The target is a SET domain protein from Planctomycetota, and the sequence used here may be just one domain of it.

Target sequence: MTALSKKRRAKLQAKLDKHHGYRHYEDDDIAVKEIKGCGLGVFAQRQFLPAELVIEIHGQLLRHDQYEGSTYVMEMDEQWYMEPAVPAAFLNHSCSPNCELVQLTKYTMGLVAICNVEPESQLTFDYGWQADDWIPECRCGAKNCRGWVVEKSQVKKMREFAKKREKKRNKAKSA

The site is a surface of strands and loops, with a hydrophobic patch bordered by charged side chains. The binder is an antibody Fv with a heavy chain (HC) and a light chain (LC).

Starting design: VH: EVQLQESGPSLVKPSQTLSLTCSVTGDSITNSVYSWIRKFPGNKLEYMGYILYSGVTGYHPSLKSRISITRDTSKNQYYLQLNSVTTEDTATYYCARVKEFYWGQGTSVTVSS VL: DIVLTQSPATLSVTPGDSVSLSCRASQSISDLFHWYQQKSHESPRLLIKYIDTRESGIPSRFSGSGSGTDFTLSINSVETEDFGMYFCQQQYFFQITFGGGTKLEIK

Co-folded model of the target and the binder:
Amino acid sequence: MTALSKKRRAKLQAKLDKHHGYRHYEDDDIAVKEIKGCGLGVFAQRQFLPAELVIEIHGQLLRHDQYEGSTYVMEMDEQWYMEPAVPAAFLNHSCSPNCELVQLTKYTMGLVAICNVEPESQLTFDYGWQADDWIPECRCGAKNCRGWVVEKSQVKKMREFAKKREKKRNKAKSA
Amino acid sequence: EVQLQESGPSLVKPSQTLSLTCSVTGDSITNSVYSWIRKFPGNKLEYMGYILYSGVTGYHPSLKSRISITRDTSKNQYYLQLNSVTTEDTATYYCARVKEFYWGQGTSVTVSS
Amino acid sequence: DIVLTQSPATLSVTPGDSVSLSCRASQSISDLFHWYQQKSHESPRLLIKYIDTRESGIPSRFSGSGSGTDFTLSINSVETEDFGMYFCQQQYFFQITFGGGTKLEIK
């Protein structure tokens, strides 16, 4: 078990401070904007080509053995999760996304375009969550939408959760 | 336990296309970035290219005009095609998963008339 | 593009000697930098990841250090099982670069 050194922790914290999170973010590459009636999203400010790095994603590092499961996180390695900071915290899910995540450093992720992305397009990636009772229905609007914000292999399990939830509702109504 | 295994011909004639298959078990090829690497007779390693989670590919600039990496997710396999080979393409070819670098056993390919 | 230059190309030592292998990058690189060992007829084996972190199962006689452009693999008291090729590797985005290798051989 290796604890994060003081020097490495300070380096990571300095990166977080440099990319201080706020709801109002805009640069030459991206902007955080309101989605009418739906909250915030991250939008392209210019064209991106396939395989082009859109942004580097920084965040709060959380140890696996101290993580309580209360927030959305990205898995970095066997010891660390990373909770994304603004602007990346506002990246939304799509079942047919225009970006994907890749690791850039031990403690950061990159958002990479996987198709041509035009200016003003919303930047999305596939969250790929595991099936669970709390998983929300997906309303991304994609033609191939899976119905829930889970990886493709987990959709069958989500149908089982939905059936259990419906049966509980029906029993509660009859009581 | 991720396991990768290369398969294909051990001898290819100059000007022909080298085609190799990587079979992956213990992981889905759509969950990670996979790549092709070759080792030349002088023990020099060359990263040839990759295929992303989405299927998007990228290639070493010196190979870009003649390399193709594709996959078949239903078979959990990905493939290398290298066109117009010469004797300089003689090498041991490895498939590898980029994260945590799991390597296949390697397959020796000789380009000779 | 980034070039990794390893030196020396060959290092001849007696078991028990302590050695250092050098890898120099043509420009400053991130901590996605790793060391591999490859013995004859085997696939490369990860030794040190992220510059200085030993992979599980790697003996403590192996250690890594460096930053920026200069990186070192140290082997304290070489054992007979340590002879073979050693490669450095860096990753930037999806681009991977290998060093030319150092052969560690018995004197």
């Amino acid at each position: 078990m290796t604890a994060l050194s003081k020097k490495r922790r300070a380096k990571l914290q300095a990166k977080l401070d440099k990319h201080h999170g706020y709801r109002h973010y805009e640069d030459d590459d991206i902007a955080v904007k309101e989605i009418k009636g739906c909250g915030l999203g991250v939008f392209a400010q210019r064209q991106f080509l396939p395989a082009e790095l859109v942004i580097e994603i920084h965040g709060q590092l959380l140890r696996h053995d101290q993580y309580e499961g209360s927030t959305y996180v990205m898995e970095m390695d066997e010891q660390w999760y990373m909770e994304p900071a603004v602007p990346a915290a506002f990246l939304n899910h799509s079942c047919s996304p225009n970006c994907e995540l890749v690791q850039l450093t031990k403690y950061t992720m990159g958002l990479v375009a996987i198709c041509n992305v035009e200016p003003e397009s919303q930047l999305t990636f596939d969250y790929g969550w595991q099936a669970d009772d709390w998983i929300p229905e997906c309303r991304c609007g994609a033609k191939n939408c899976r119905g829930w914000v889970v990886e493709k292999s987990q959709v069958k399990k989500m149908r089982e959760f939905a059936k259990k939830r419906e049966k509980k509702r029906n029993k509660a109504k009859s009581a | 336990e991720v396991q990768l295994q290369e398969s294909g011909p051990s001898l290819v004639k100059p000007s022909q296309t080298l085609s190799l298959t990587c079979s992956v078990t213990g992981d889905s090829i759509t969950n990670s970035v996979y790549s092709w690497i070759r080792k030349f007779p002088g023990n020099k390693l060359e990263y040839m290219g990759y295929i992303l989670y989405s299927g998007v590919t990228g290639y070493h600039p010196s190979l870009k005009s003649r390399i193709s990496i594709t996959r078949d997710t239903s078979k959990n396999q990905y493939y290398l095609q290298l066109n117009s080979v010469t004797t300089e393409d003689t090498a041991t070819y490895y498939c590898a998963r980029v994260k945590e670098f799991y390597w296949g056993q390697g397959t020796s390919v000789t380009v000779s008339s | 593009d980034i070039v990794l230059t390893q030196s020396p190309a060959t290092l001849s030592v007696t078991p028990g000697d302590s050695v250092s292998l050098s890898c120099r990058a043509s420009q400053s690189i991130s901590d996605l930098f790793h060391w591999y060992q490859q013995k004859s007829h085997e696939s490369p084996r990860l030794l040190i990841k992220y510059i200085d972190t030993r992979e599980s199962g790697i003996p403590s006689r192996f250690s890594g250090s460096g930053s920026g452009t200069d990186f070192t693999l140290s082997i304290n008291s070489v054992e007979t099982e340590d002879f073979g090729m050693y490669f450095c590797q860096q990753q930037y985005f999806f681009q991977i670069t290998f060093g030319g290798g150092t052969k560690l051989e018995i004197k």

Numbering is sequential along each chain, not by an antibody scheme, and residues without an HC or LC label belong to the target. At the start, LC L32, LC F93 and LC F94 cover the patch formed by L53, V102, L104 and V112. LC D31 and LC Y50 meet K106, LC K49 pairs with E78, and CDR-H2 rests against E100 and I114. All structures here are predictions, and every effect on binding is computed from them rather than measured.

## Variant 1: LC F93P

In CDR-L3, LC F93 lies against target L53 and L104. Replacing it with proline is expected to hurt relative to the starting design. The variant cannot be placed reliably on the target, so its contacts are unknown. Proline probably covers less of the patch and may also reshape the loop.

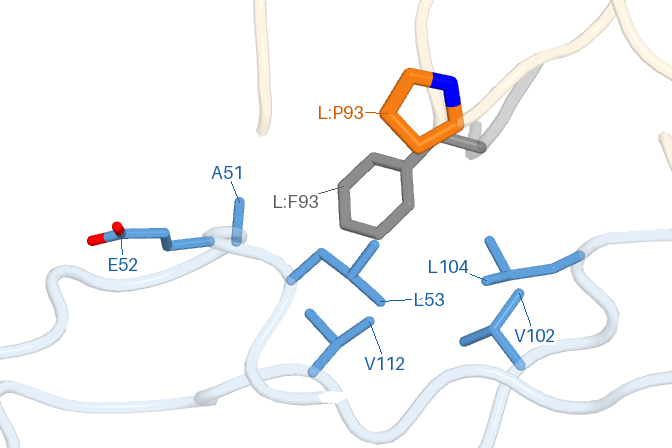
LC F93P near target L53, V102, L104 and V112, with the old side chain gray, the new one orange and target residues blue. Only one of the repeated predictions is pictured each time, with dashes for its possible hydrogen bonds; the text goes by what most predictions agree on, which may be fewer bonds.

## Variant 2: LC L32M

LC L32, in CDR-L1, touches L104 and T105. Methionine here is expected to help, and this becomes the best design so far. The new side chain rests on T105, while the binder shifts and brings HC V56 against A51. The flexible, unbranched methionine may let the whole Fv settle more comfortably.

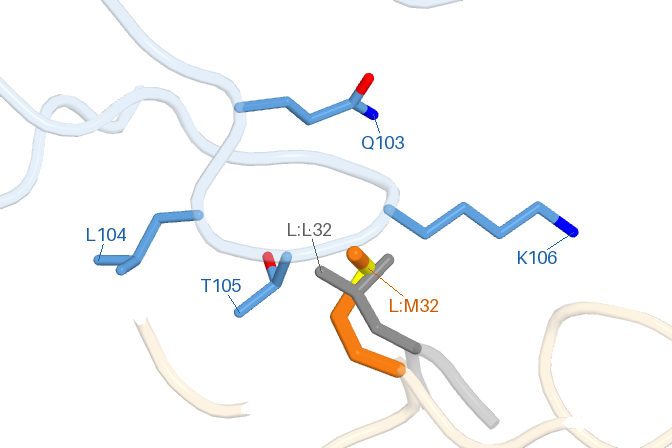
LC L32M beside target Q103, L104, T105 and K106.

## Variant 3: LC D31N

The neighboring LC D31 leans on K106 and hydrogen bonds to its backbone. Changing it to asparagine is expected to hurt badly, so aspartate stays. No dependable binding pose emerges. The mutation removes a charge while keeping nearly the same shape, but there are no contacts to show why it costs so much.

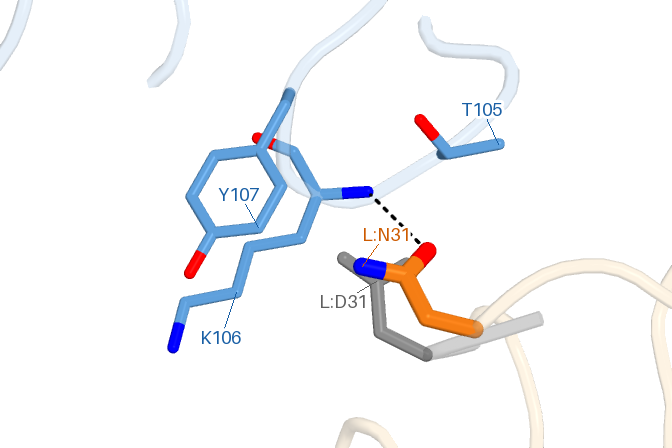
LC D31N with target T105, K106 and Y107.

## Variant 4: HC V56T

HC V56 in CDR-H2 sits against P50, A51 and I114. Threonine is expected to hurt and is not kept. It only grazes I114. The two side chains are similar in size, so the likely problem is a hydroxyl replacing a methyl in a nonpolar spot.

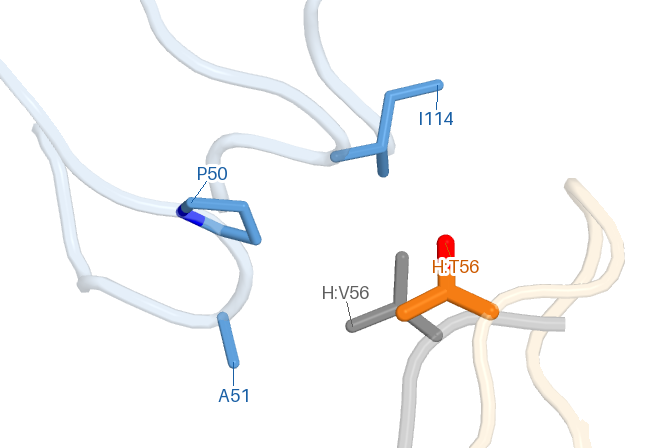
HC V56T facing target P50, A51 and I114.

## Variant 5: HC G58V/LC T53D

HC G58 in CDR-H2 has no consistent target contact, and LC T53 in CDR-L2 just brushes K106. Together, the two mutations are expected to help, and both join the best design so far.

LC D53 forms a salt bridge with K106, and HC V58 lightly touches A51. The binder moves, regaining the starting salt bridge between LC K49 and E78, while HC V56 leaves A51 and HC K99 loses a hydrogen bond to Q103. Charge pairing, a stiffer CDR-H2 or the new orientation could each contribute, so neither mutation can take the credit alone.

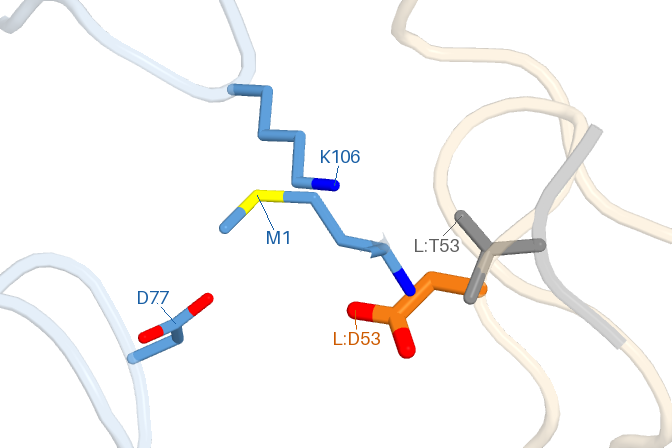
LC T53D with target M1, D77 and K106.

## Variant 6: HC N31R

HC N31, in CDR-H1, makes no lasting contact with the target. Arginine is expected to make little difference and is left out. It does reach E151 to form a salt bridge, but a peripheral ion pair may barely repay the cost of shedding water and immobilizing a long side chain.

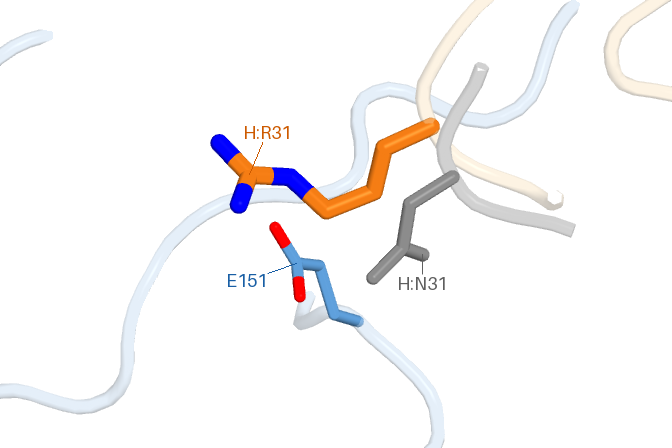
HC N31R and target E151.

## Variant 7: LC D52E

LC D52 in CDR-L2 also lacks a regular partner. Lengthening it to glutamate leaves predicted binding about the same, and aspartate is retained. The extra methylene brings no steady contact, which probably explains the indifference.

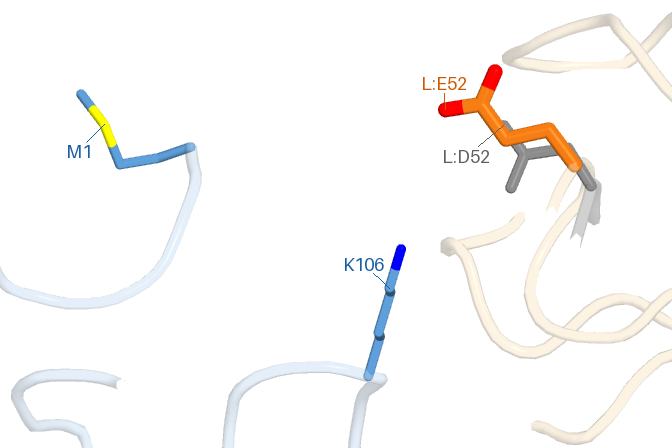
LC D52E with target M1 and K106.

## Variant 8: LC F93P

In the best design so far, LC F93 covers target L53, L104 and V112. On this background too, proline is expected to hurt, so phenylalanine stays.

LC P93 only skims L104, and LC M32 loses its contact with that residue. LC Y92 now meets L104 and T105, and LC F94 reaches target L53. These additions apparently cannot make up for replacing a large hydrophobic side chain with a small, backbone-constraining one.

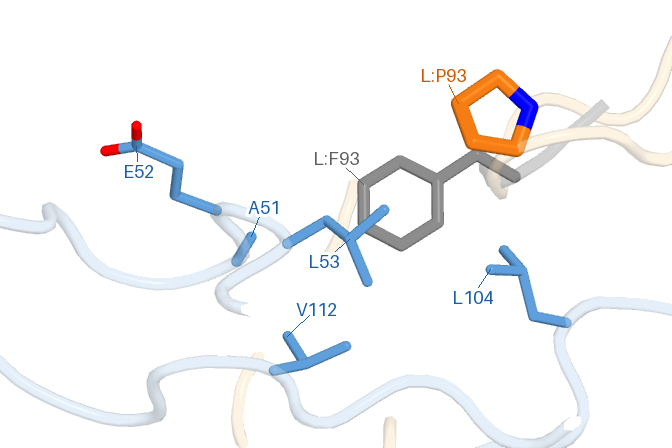
LC F93P beside target A51, L53, L104 and V112.

## Variant 9: HC Y53R

HC Y53 in CDR-H2 lies against E100 and hydrogen bonds to it through its own backbone. The switch to arginine is expected to help, giving a new best design so far.

HC R53 preserves both interactions, then adds a salt bridge with E100 and a hydrogen bond to the backbone of L101. Arginine likely suits this position because its aliphatic stem maintains the packing while its positive tip satisfies an acid and a backbone carbonyl.

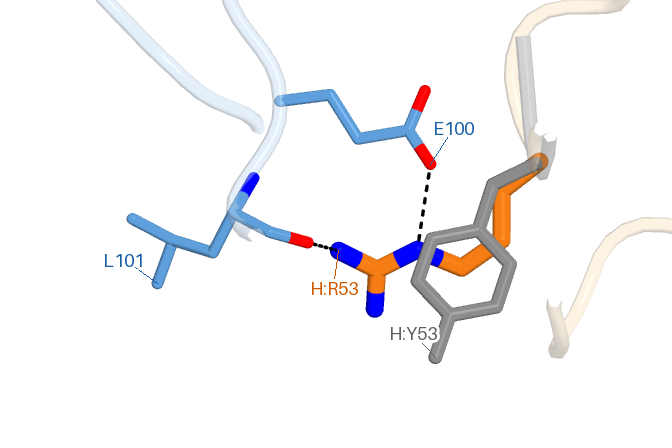
HC Y53R with target E100 and L101.

## Variant 10: LC D31Y

LC D31, which contacts K106 and bonds to its backbone, now becomes tyrosine. This is expected neither to help nor to hurt, and it is not adopted. The ring lies on L104 and T105 instead, perhaps trading the lost hydrogen bond for new packing. A negative charge is therefore not essential here, and asparagine may have fared poorly because it offers no such compensation.

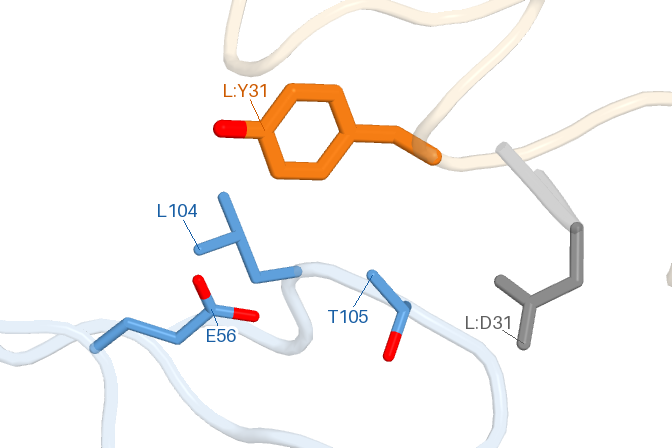
LC D31Y near target E56, L104 and T105, with the old binder laid onto the new pose.

## Variant 11: LC Y50M/LC F93L

LC Y50 in CDR-L2 rests on K106, while LC F93 spans target L53, L104 and V112. Little change is expected from the pair, and neither is carried forward.

LC M50 still meets K106. LC L93 retains only L104, a contact that LC Y92 gains and LC M32 loses. Leucine seems better tolerated than proline, possibly because it stays packed and leaves the backbone free, though the two mutations could be offsetting each other.

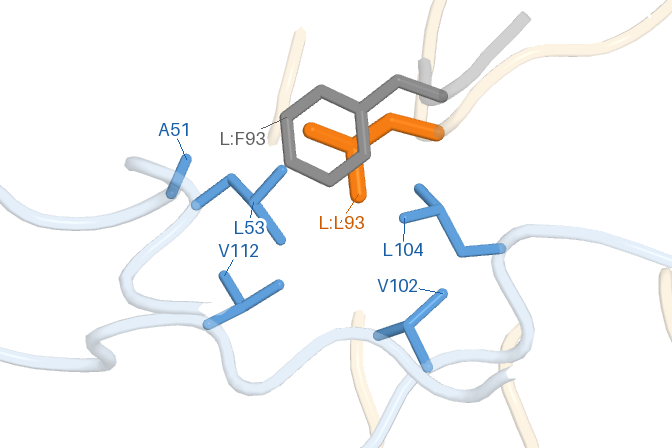
LC F93L among target L53, V102, L104 and V112.

## Variant 12: LC F94L

LC F94 in CDR-L3 contacts A51, V102 and V112. With leucine, predicted binding holds level, and phenylalanine remains. The smaller side chain keeps A51 and V102 but gives up V112, while LC D53 no longer sits close to the like-charged D77. Either partial hydrophobic coverage suffices, or the eased repulsion balances the loss.

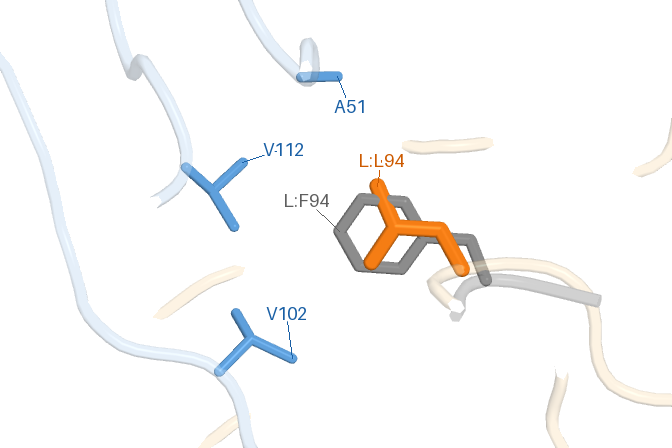
LC F94L with target A51, V102 and V112.

## Variant 13: LC Y50F

This mutation removes the hydroxyl from LC Y50, which lies against K106. The expected effect is neutral, so tyrosine stays. Phenylalanine makes the same contact, as methionine does, suggesting that nonpolar packing along the lysine matters more than the hydroxyl.

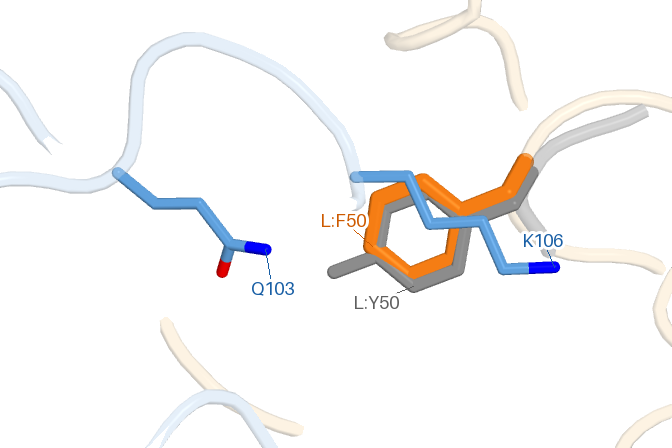
LC Y50F beside target Q103 and K106.

## Variant 14: HC N31S

HC N31, which has no stable hold on the target, is shortened to serine. No real change in binding is expected, and the mutation is dropped. Serine finds no partner either, consistent with a position that contributes little.

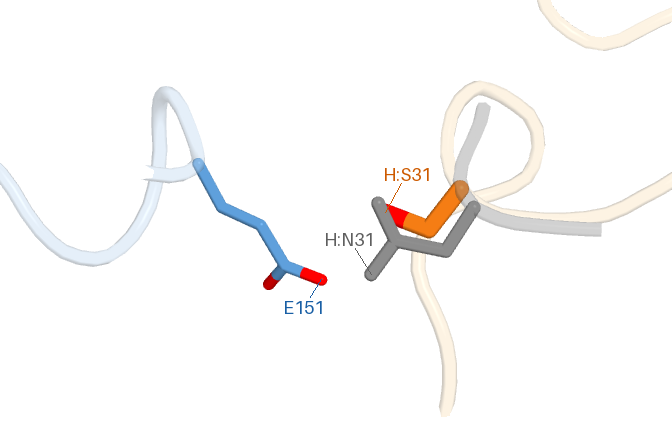
HC N31S and target E151.

## Variant 15: LC S30P

LC S30 in CDR-L1 makes glancing contact with T105. Proline is expected to leave binding much as it is and is not taken up. It touches T105 just as lightly, so the loop seems to accept a rigid residue at this edge.

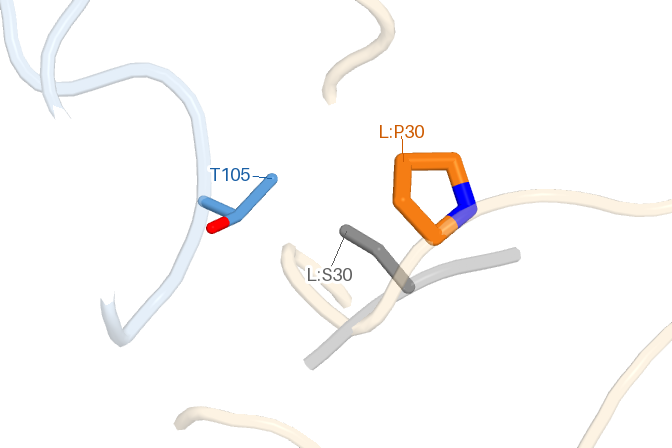
LC S30P next to target T105.

## Variant 16: LC D53L

LC D53 forms a salt bridge with K106 but also lies near the acidic D77. Leucine is expected to do about equally well, and aspartate is kept. The new side chain scarcely reaches K106, and losing an attraction and a repulsion together may cancel out. This cautions against crediting the salt bridge alone for the gain in variant 5.

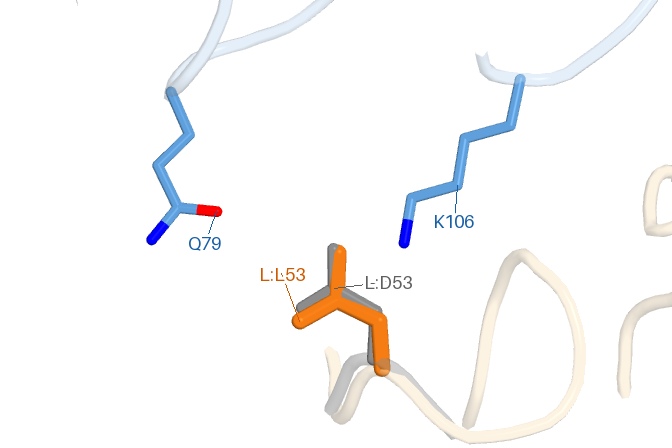
LC D53L with target Q79 and K106.

## The resulting design

The best design overall is variant 9, which carries HC Y53R/HC G58V/LC L32M/LC T53D. Together these mutations are expected to help greatly relative to the start, although the modelled interface is only moderately certain.

Final design: VH: EVQLQESGPSLVKPSQTLSLTCSVTGDSITNSVYSWIRKFPGNKLEYMGYILRSGVTVYHPSLKSRISITRDTSKNQYYLQLNSVTTEDTATYYCARVKEFYWGQGTSVTVSS VL: DIVLTQSPATLSVTPGDSVSLSCRASQSISDMFHWYQQKSHESPRLLIKYIDDRESGIPSRFSGSGSGTDFTLSINSVETEDFGMYFCQQQYFFQITFGGGTKLEIK

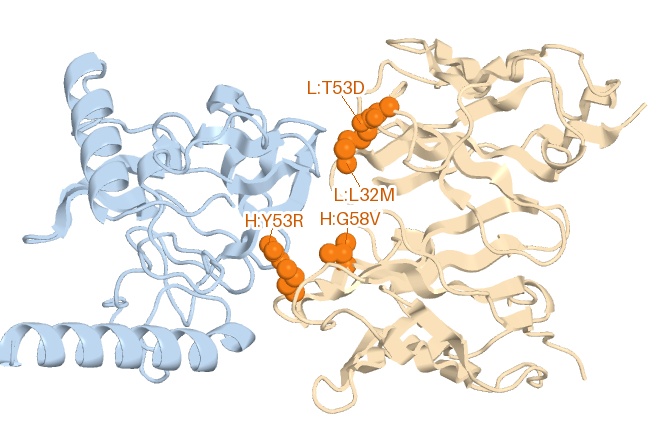
The final complex, with the target pale blue, the binder pale orange and side chains that differ from the start as orange spheres.

## What this target wants

The predictions favor hydrophobic coverage of target L53, V102, L104 and V112, supplied by LC F93 and LC F94 with the flexible LC M32 alongside. Leucine is tolerated at LC 94, and at LC 93 at least when paired with LC Y50M. In CDR-H2, they favor arginine at HC 53 to engage E100 and the L101 backbone, and nonpolar valine at HC 56 against I114. HC L52 and HC S54 also contact E100, HC K99 bonds to the backbone of M76, and LC K49 pairs with E78, though no variant tests these four.

Around K106, the models accept either aromatic ring tried at LC 50, and aspartate or tyrosine at LC 31. HC V58 and LC D53 are favored as a pair, but LC 53 need not be charged. The mutations to avoid are LC F93P, HC V56T and especially LC D31N. Those tried at HC 31, LC 30 and LC 52 offer no predicted gain, even when one adds a salt bridge.